Nanobody edits against glutaredoxin from Pezizomycotina

The target is glutaredoxin from Pezizomycotina, possibly one domain of the full protein: MSAAKTKAQSIIDENPVAVFSKSYCPYCKATKQLLSDAGAKYYTIELDQVDDGADIQAALREINGQSSVPNIYINKKHIGGNSDLQAKKGDLASLLKEAGAV
The binder is a nanobody, numbered sequentially along the chain shown, and the first template is: QVQLQESGGGLVQAGGSLRLSCAASGSTSLIIATDWDRQAPGKQRELVATILSDGTLRYADSVKGRFTISRDNAKNTVYLQMNSLKPEDTAVYYCNADVSIGRDGLLLYWGQGTQVTVSS

This is the structural model for those sequences.
């Protein structure tokens, strides 16, 4: 397992909510806003601001098949991108409670 | 869909210069950011330089003052001008682009890489 894949998996495993993000991405900002509005505590890594960000993003494709940001996990389960999270808006409070993020 | 093709790599003596090109084709109007990354043998890939669609530039500390990223919008091409090259700049250089895919976010596209070798 590559160092980047190990790091990505550790972030997923160690955080009730993890958002793999880029600081200039408006849909990454939308994801963070939705989680904040729901009262969630979430971990964010800004892949454009870390040296190994490209490797981490490639590793996520290996893990879950998604090459895009935001790449969102709740309770160690891959949610998907911003549109996937927005579609779960009605269930979000329950998902976050189950994850221990509220 | 976006395709990226790097060119301009090669062998150069320390202190020399090279200009790398990243030619983009396809849905190029959706490109939000273009990066140059590099990977030396046995090392992790590292970010070298970024140009955003609004013109914002970012550089790694290791190349600041020596490398310049620029864009020619008419040719859909991003350049990396590399001056004062050092043996430690030896790596495969990759062009990457973040492309808007609407509400889902940004999708990262990769070039194939171009080898830069700096001899002492």
């Amino acid at each position: 397992m590559s160092a980047a894949k190990t790091k990505a998996q550790s972030i997923i495993d160690e955080n009730p909510v993890a958002v793999f993000s880029k600081s200039y991405c408006p849909y990454c900002k939308a994801t963070k806003q939705l989680l904040s509005d729901a009262g969630a505590k979430y971990y964010t890594i800004e892949l454009d601001q870390v040296d190994d960000g490209a490797d981490i993003q490639a590793a996520l494709r290996e893990i879950n098949g998604q090459s895009s940001v935001p790449n969102i996990y709740i309770n160690k389960k891959h949610i998907g991108g911003n549109s996937d999270l927005q579609a779960k808006k009605g269930d979000l409070a329950s998902l976050l409670k189950e994850a221990g993020a509220v | 869909q976006v395709q990226l093709q790097e060119s301009g790599g090669g062998l150069v003596q320390a202190g020399g210069s090279l200009r790398l090109s990243c030619a983009a084709s396809g849905s190029t109007s959706l490109i939000i950011a273009t990066d140059w990354d590099r990977q030396a043998p046995g090392k992790q890939r590292e970010l070298v330089a970024t140009i955003l669609s609004d013109g914002t530039l970012r550089y790694a500390d290791s190349v600041k003052g020596r490398f310049t990223i620029s864009r020619d919008n008419a040719k859909n091409t991003v350049y990396l001008q590399m001056n004062s090259l050092k043996p430690e700049d030896t790596a495969v250089y990759y062009c990457n682009a973040d492309v808007s895919i609407g509400r889902d976010g940004l999708l990262l596209y990769w070039g194939q890489g171009t080898q830069v070798t700096v001899s002492s």
Every structure and every binding effect described here is a computed estimate, not a measurement, and would need experiments to confirm it.

The first variant is A33I, in CDR1 of the binder. Predicted affinity decreases, and the template stays as it was. In the template, the small side chain of Ala33 rests against Tyr24 in a loop of the target. The variant is not placed reliably against the target, so the contacts of Ile33 can't be read. One possible reason is size: isoleucine is much bulkier than alanine and may not fit beside Tyr24.

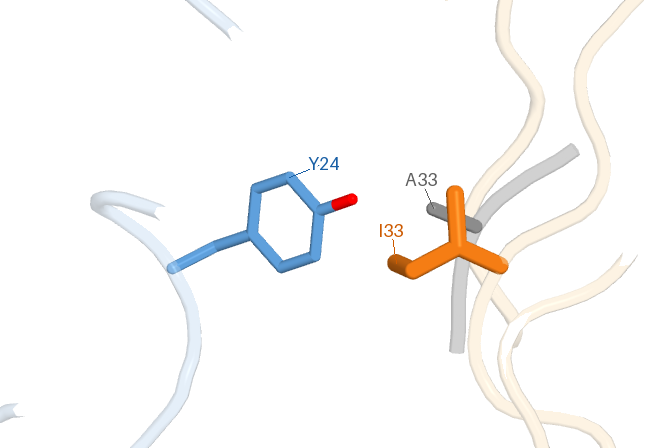
Close-up of A33I, with the old side chain in gray, the new one in orange and the target's Tyr24 in blue. Here and below, any dashes link polar atoms that lie close in one sampled model; the discussion ignores those that don't recur across predictions.

D98G/L106H changes two CDR3 residues at once, and predicted affinity decreases, so the template is kept. Asp98 forms a salt bridge with the target's Lys22 and a hydrogen bond to Tyr24, while Leu106 packs against Tyr24 and Cys25 and pairs backbone to backbone with Val69. The model gives no dependable placement for the variant. Glycine has no side chain to offer Lys22, which may contribute, but the two edits can't be told apart here.

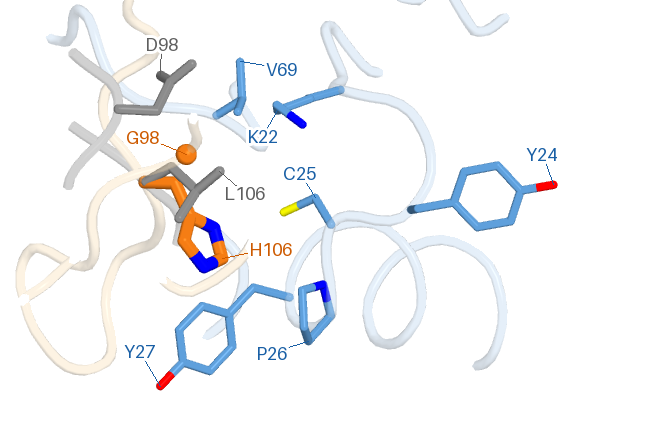
Close-up of D98G/L106H with the target's Lys22, Tyr24, Cys25, Pro26, Tyr27 and Val69.

L106P edits the same CDR3 leucine alone. Its predicted affinity decreases, and the template does not change. Leu106 sits by Cys25, part of the Cys-Pro-Tyr-Cys motif typical of glutaredoxin active sites, and also touches Tyr24. Its backbone hydrogen-bonds with that of Val69. Proline lacks the backbone N-H of other residues and is more rigid, so it may disturb this pairing. That remains an inference, since the variant's own pose is uncertain.

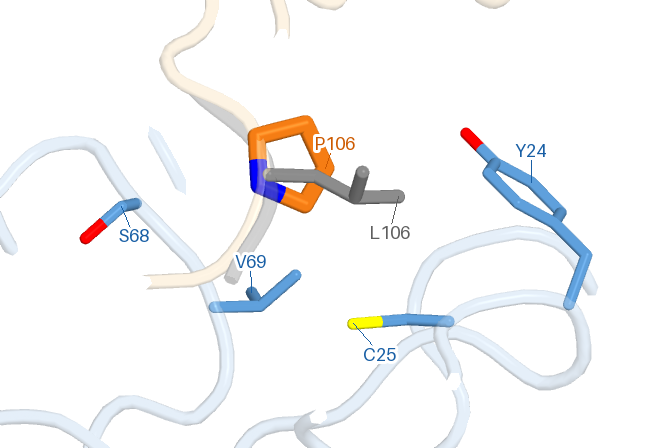
Close-up of L106P with the target's Tyr24, Cys25, Ser68 and Val69.

With L52D/R58E, two CDR2 residues become acidic. Predicted affinity decreases, and the template stands. Leu52 packs against the target's Tyr24, and Arg58 forms a salt bridge with Asp48. No trustworthy contacts are available for the new residues. Glutamate would bring a negative charge towards the negative Asp48, a plausible cost, though the drop belongs to the pair and not to either edit alone.

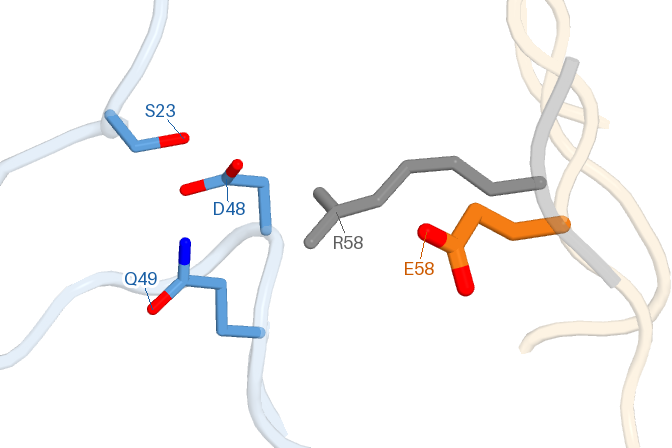
Close-up of R58E with the target's Ser23, Asp48 and Gln49.

L107I swaps one CDR3 hydrophobic residue for another of the same size. Predicted affinity is essentially unchanged, and the template is retained. Leu107 packs against Ser67 and Ser68 in a target loop; Ile107 keeps only the Ser67 contact. Elsewhere, the binder's Asp104 no longer sits close to the target's Asp84, which has the same charge. The similar size and greasiness of the two side chains probably explain why so little changes.

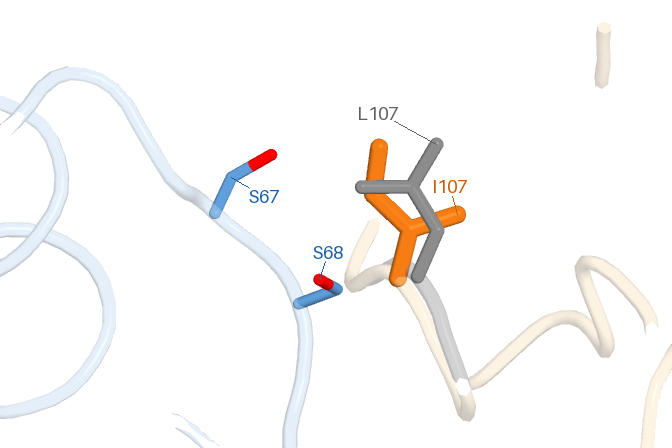
Close-up of L107I with the target's Ser67 and Ser68.

In G105N, a CDR3 glycine gains a polar side chain. Predicted affinity stays about level, so the template is not replaced. Gly105 makes only slight contact with Cys25, Tyr27, Val69 and Pro70, whereas Asn105 packs against Ser68. New hydrogen bonds also appear from the binder's Arg58 to Ser23 and from its Ser100 to Tyr27, and Asp104 packs against Ser83 while losing its closeness to Asp84. These apparent gains bring no predicted benefit, and the contacts don't show why.

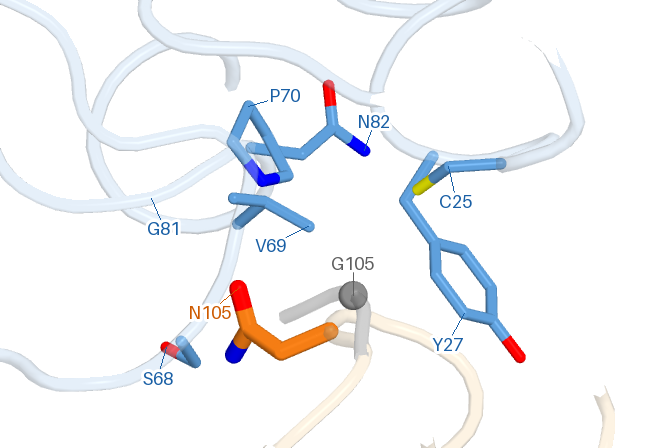
Close-up of G105N with the target's Cys25, Tyr27, Ser68, Val69, Pro70, Gly81 and Asn82.

A33K/L108F combines an edit in CDR1 with one in CDR3. For the pair, predicted affinity decreases, and the template remains in place. Ala33 packs against the target's Tyr24, and Leu108 against Gln57 on a helix. The new side chains have no reliable placement. Lysine is far longer than alanine and charged, so it may sit poorly beside Tyr24, but the result doesn't show whether Phe108 helps, hurts or does nothing.

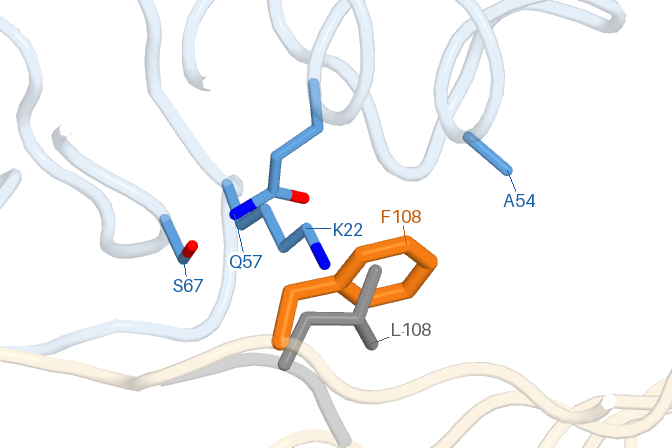
Close-up of L108F with the target's Lys22, Ala54, Gln57 and Ser67.

The variant D104N exchanges a CDR3 aspartate for its uncharged amide counterpart. Predicted affinity increases greatly, and D104N becomes the template. Asp104 hydrogen-bonds to Ser83 but lies close to Asp84, another negative charge. Asn104 packs against Gly81 and Ser83, its side chain hydrogen-bonds to the backbone of Asn82 and Ser83, and its own backbone bonds with Asn82 and Ser83. Further along CDR3, Ser100 gains a hydrogen bond to Tyr27 and Leu106 packs against Tyr27. Removing the repulsion from Asp84 while keeping a polar side chain is the likeliest reason.

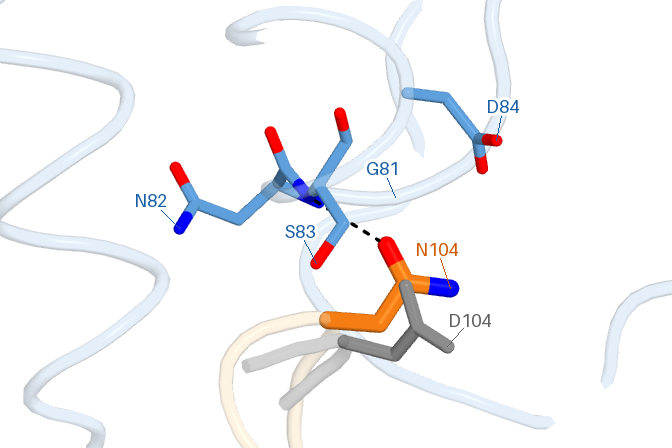
Close-up of D104N with the target's Gly81, Asn82, Ser83 and Asp84.

D98F puts an aromatic ring in place of a CDR3 acid. Predicted affinity decreases sharply, and the template carrying Asn104 is kept. Asp98 packs against Lys22 and Tyr24, forms a salt bridge with Lys22 and hydrogen-bonds to Tyr24. The variant's pose is unreliable, so what Phe98 touches is unknown. Phenylalanine can provide neither the charge nor the hydrogen bond, which probably leaves Lys22 without its partner.

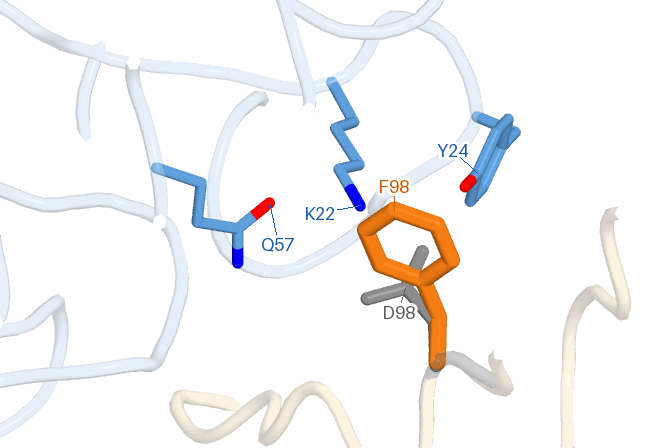
Close-up of D98F, with the variant laid onto the earlier design's pose and the target's Lys22, Tyr24 and Gln57 shown.

S100P/G102P places two prolines in CDR3. Predicted affinity increases, and both edits are carried into the template. Ser100 hydrogen-bonds to the target's Tyr27; Pro100 packs against that ring instead. Residue 102 lies at the edge of Tyr27 before and after. The neighbouring Arg103 gains a backbone-to-backbone hydrogen bond with Ser83, while Asp98 loses its packing on Lys22 and Trp110 its packing on Ala54. Proline restricts the backbone, so a loop held closer to its binding shape may be the reason, with the credit shared between the two edits.

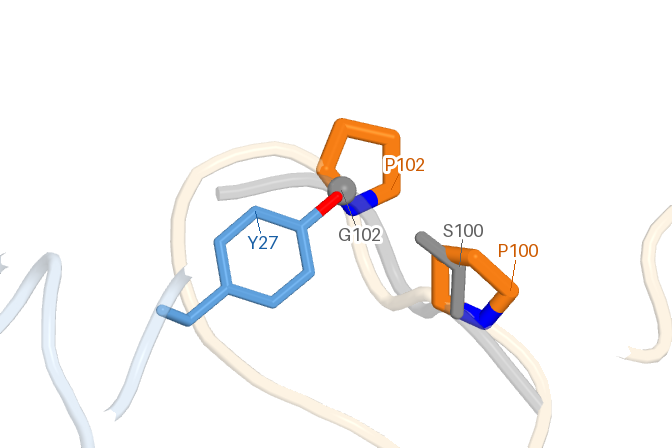
Close-up of S100P/G102P with the target's Tyr27.

N104Y tests a large aromatic residue where the template now has asparagine. Predicted affinity holds steady, and Asn104 stays. Tyr104 keeps the backbone pairing with Asn82 and the packing on Gly81. Its side chain hydrogen-bonds to the backbone of Gly81 and to Asp84, but the contacts with Ser83 are gone. Asp98 regains its packing on Lys22. Tyrosine, like asparagine, is polar and uncharged, which may be why it is tolerated next to Asp84.

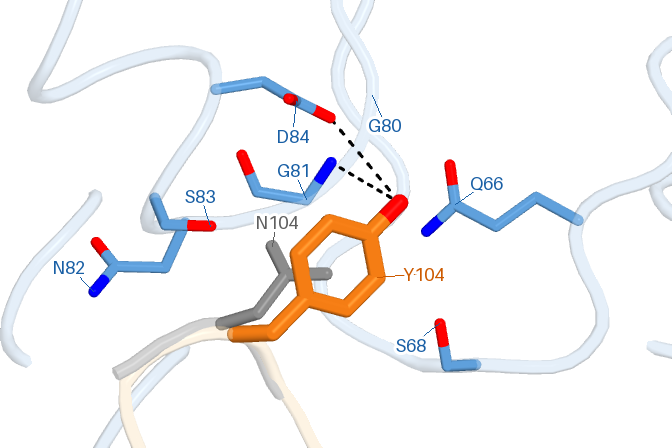
Close-up of N104Y with the target's Gln66, Ser68, Gly80, Gly81, Asn82, Ser83 and Asp84.

A33E/G105T pairs a CDR1 edit with a CDR3 edit. Predicted affinity decreases sharply, and neither edit is kept. Ala33 packs against the target's Tyr24, and Gly105 only grazes Tyr27, Val69 and Pro70. The variant's contacts can't be determined. Glutamate is larger than alanine and brings a charge to the face of Tyr24, a likely handicap, but the share due to Thr105 remains unknown.

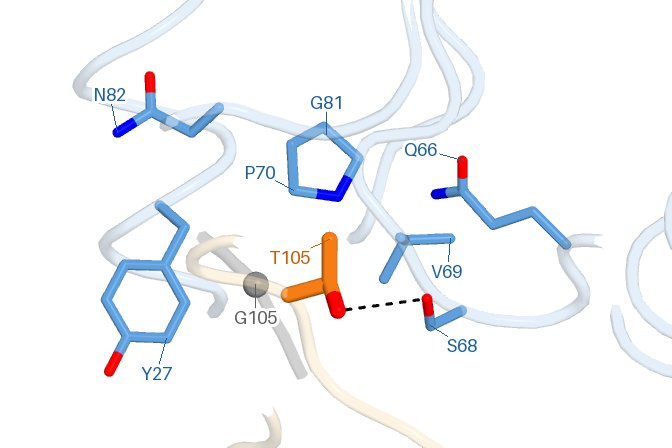
Close-up of G105T with the target's Tyr27, Gln66, Ser68, Val69, Pro70, Gly81 and Asn82.

L108Y replaces a CDR3 leucine with tyrosine. Predicted affinity increases, and Tyr108 joins the template. Leu108 packs against the target's Gln57, and Tyr108 does the same while its backbone gains a hydrogen bond with that of Ser67. Around it, the binder's Asp37 packs on Ala54, its Leu47 on Asp48 and its Asp98 on Lys22, though Arg58 loses its salt bridge with Asp48. Tyrosine combines a broad ring with a polar hydroxyl, which may suit the polar Gln57 better than leucine does.

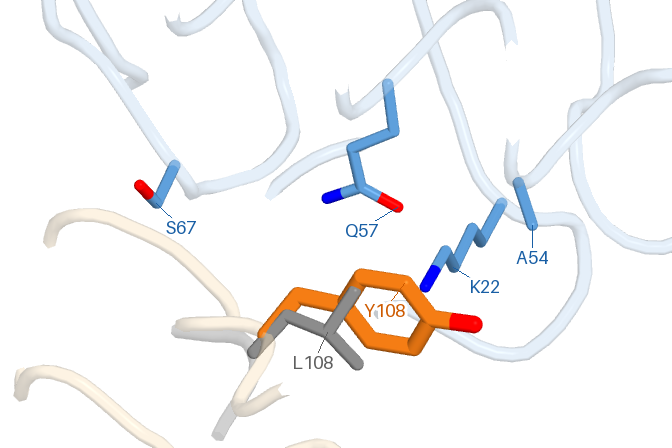
Close-up of L108Y with the target's Lys22, Ala54, Gln57 and Ser67.

The variant R58Q removes a positive charge from CDR2. Predicted affinity is nearly the same, and the template keeps Arg58. In this template Arg58 packs against the target's Gln49 and no longer has a salt bridge to Asp48. Gln58 makes only marginal contact with Asp48. With no charge pairing left to lose, the edit probably has little to disrupt.

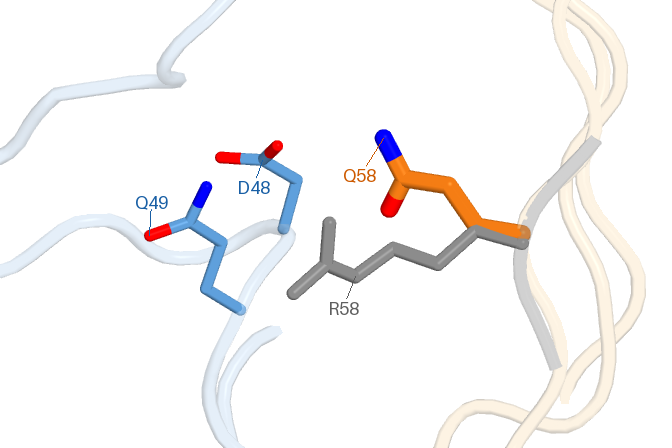
Close-up of R58Q with the target's Asp48 and Gln49.

A33Y returns to CDR1 with a large aromatic side chain. Predicted affinity decreases sharply, and Ala33 remains. Tyr33 still packs against the target's Tyr24, so the direct contact survives. What disappears lies elsewhere: Asp37 on Ala54, Arg58 on Gln49 and Asp98 on Lys22. A likely explanation is that the bulk of tyrosine costs the binder its close fit in these other places.

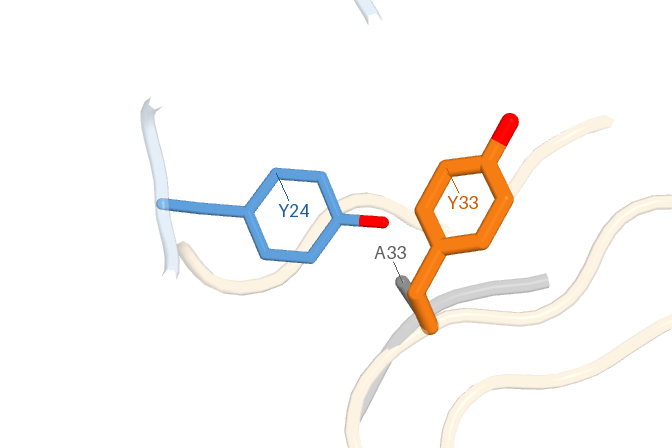
Close-up of A33Y with the target's Tyr24.

D98F/Y108G changes both ends of the CDR3 contact surface. Predicted affinity decreases sharply, and the template is unchanged. Phe98 still packs on Lys22 but loses the salt bridge and the hydrogen bond to Tyr24. Gly108 barely reaches Ser67, where Tyr108 had packed on Gln57 and paired with the Ser67 backbone. The binder's Asp35 forms a new salt bridge with Lys22, Arg45 packs on Ala54 and Arg58 hydrogen-bonds to Ser23, while the packing of Asp37 on Ala54, Arg58 on Gln49 and Trp110 on Ala58 is lost. The new contacts seemingly don't compensate for two side chains stripped of their main interactions.

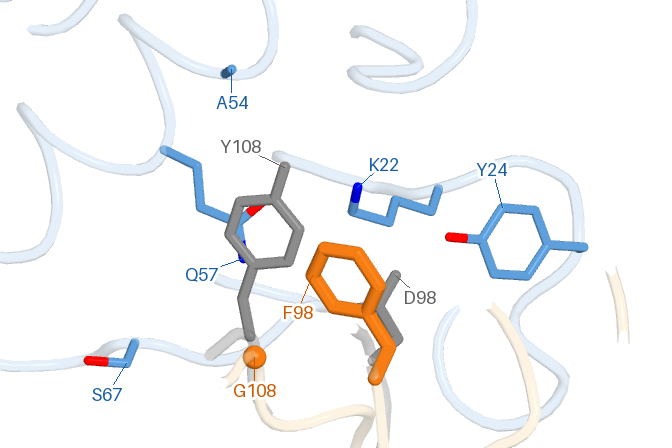
Close-up of D98F/Y108G with the target's Lys22, Tyr24, Ala54, Gln57 and Ser67.

P102N/G105L alters two CDR3 positions near the target's Tyr27. Predicted affinity decreases sharply, and the template holds. Pro102 touches Tyr27 only lightly, and Gly105 has similarly light contact with Tyr27, Val69 and Pro70. The variant's placement is too uncertain to show new contacts. Leucine may be too bulky for the space glycine occupies, but the loss of the proline could matter as well.

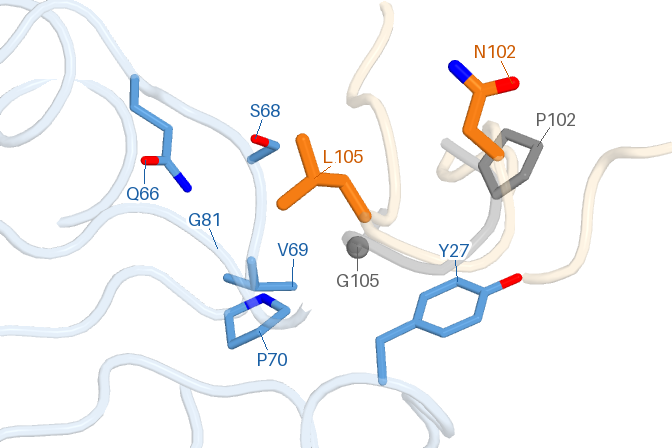
Close-up of P102N/G105L with the target's Tyr27, Gln66, Ser68, Val69, Pro70 and Gly81.

D98R reverses the charge at a CDR3 position. Predicted affinity decreases sharply, and Asp98 is retained. In the template, Asp98 packs on Lys22, forms a salt bridge with it and hydrogen-bonds to Tyr24. No reliable contacts emerge for Arg98. Arginine and Lys22 are both positive, so repulsion probably replaces the attraction.

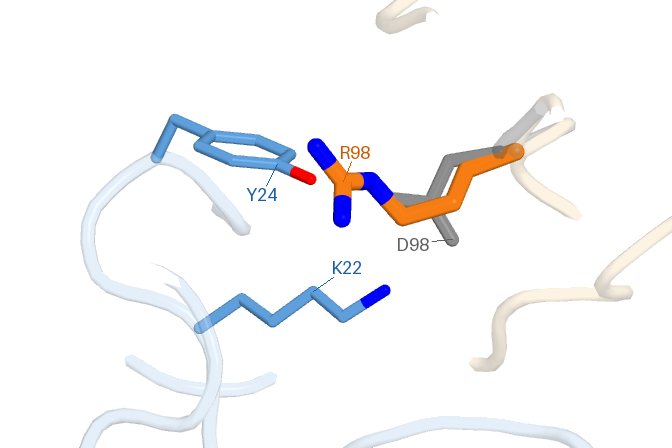
Close-up of D98R, with the variant laid onto the earlier design's pose and the target's Lys22 and Tyr24 shown.

Y108G makes the glycine edit at position 108 by itself. Predicted affinity decreases, and the template keeps Tyr108. Gly108 has no lasting contact with the target, so the packing on Gln57 and the backbone pairing with Ser67 both vanish. Arg58 gains a hydrogen bond to Ser23 and a salt bridge with Asp48, and Trp110 packs on Ala54. In exchange, Asp37 leaves Ala54, Arg45 leaves Asp55 and Asp98 stops packing on Lys22. Glycine's lack of a side chain plausibly accounts for the loss at Gln57.

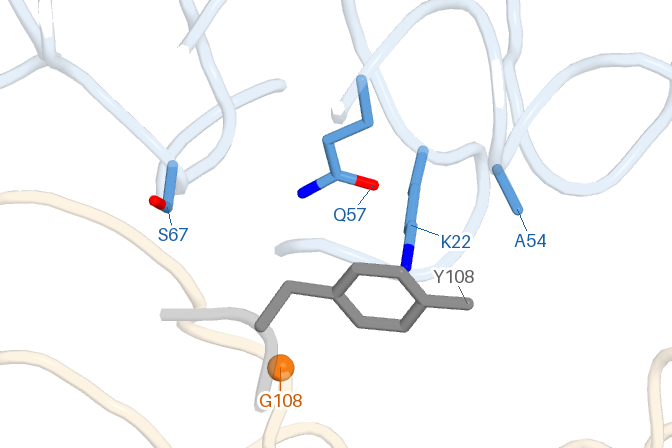
Close-up of Y108G with the target's Lys22, Ala54, Gln57 and Ser67.

The best design overall carries D104N, S100P/G102P and L108Y, and its predicted affinity is greatly increased over the starting nanobody: QVQLQESGGGLVQAGGSLRLSCAASGSTSLIIATDWDRQAPGKQRELVATILSDGTLRYADSVKGRFTISRDNAKNTVYLQMNSLKPEDTAVYYCNADVPIPRNGLLYYWGQGTQVTVSS

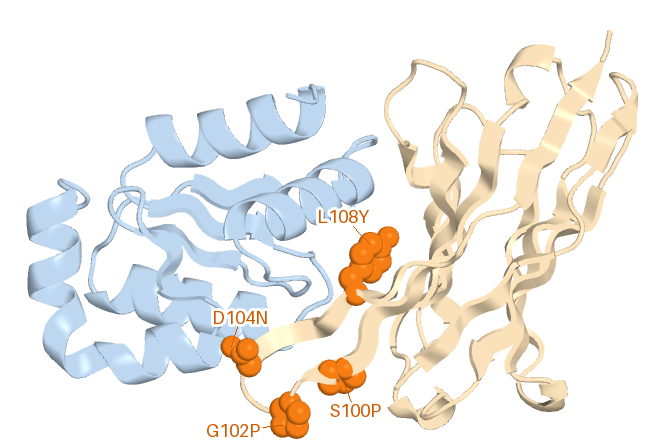
The whole final complex, with the target in pale blue, the binder in pale orange and the side chains that differ from the start as orange spheres.

Taken together, the predictions favor a binder that meets this target mainly through CDR3. Position 98 needs an acid to pair with the target's Lys22 and hydrogen-bond to Tyr24; phenylalanine and arginine there are both predicted to be very costly. Position 104, beside Gly81, Asn82, Ser83 and Asp84, wants a polar, uncharged side chain. Asparagine and tyrosine are predicted to serve equally well, while aspartate is much weaker, probably because of Asp84.

At position 108, tyrosine is favored over leucine, and glycine is worse than tyrosine; the aim is a side chain that covers Gln57 while the backbone pairs with Ser67. Leu106 should stay, since it fills the space by Tyr24, Cys25 and Tyr27 and pairs with Val69, and proline there is predicted to weaken binding. Position 107 accepts leucine or isoleucine against Ser67. Prolines at 100 and 102 help as a pair, though their separate effects are unknown.

In CDR1, position 33 should stay small against Tyr24. Isoleucine and tyrosine both lower predicted affinity on their own, and lysine and glutamate do so in company with other edits. Gly105 tolerates asparagine without gain; threonine and leucine appear only in pairs that fare much worse, so caution is sensible there. In CDR2, arginine and glutamine at 58 are predicted to be equivalent, while acids at 52 and 58 together are best avoided near Asp48. More broadly, the predictions advise against placing negative charge by Asp48 or Asp84, positive charge by Lys22, or bulk at position 33.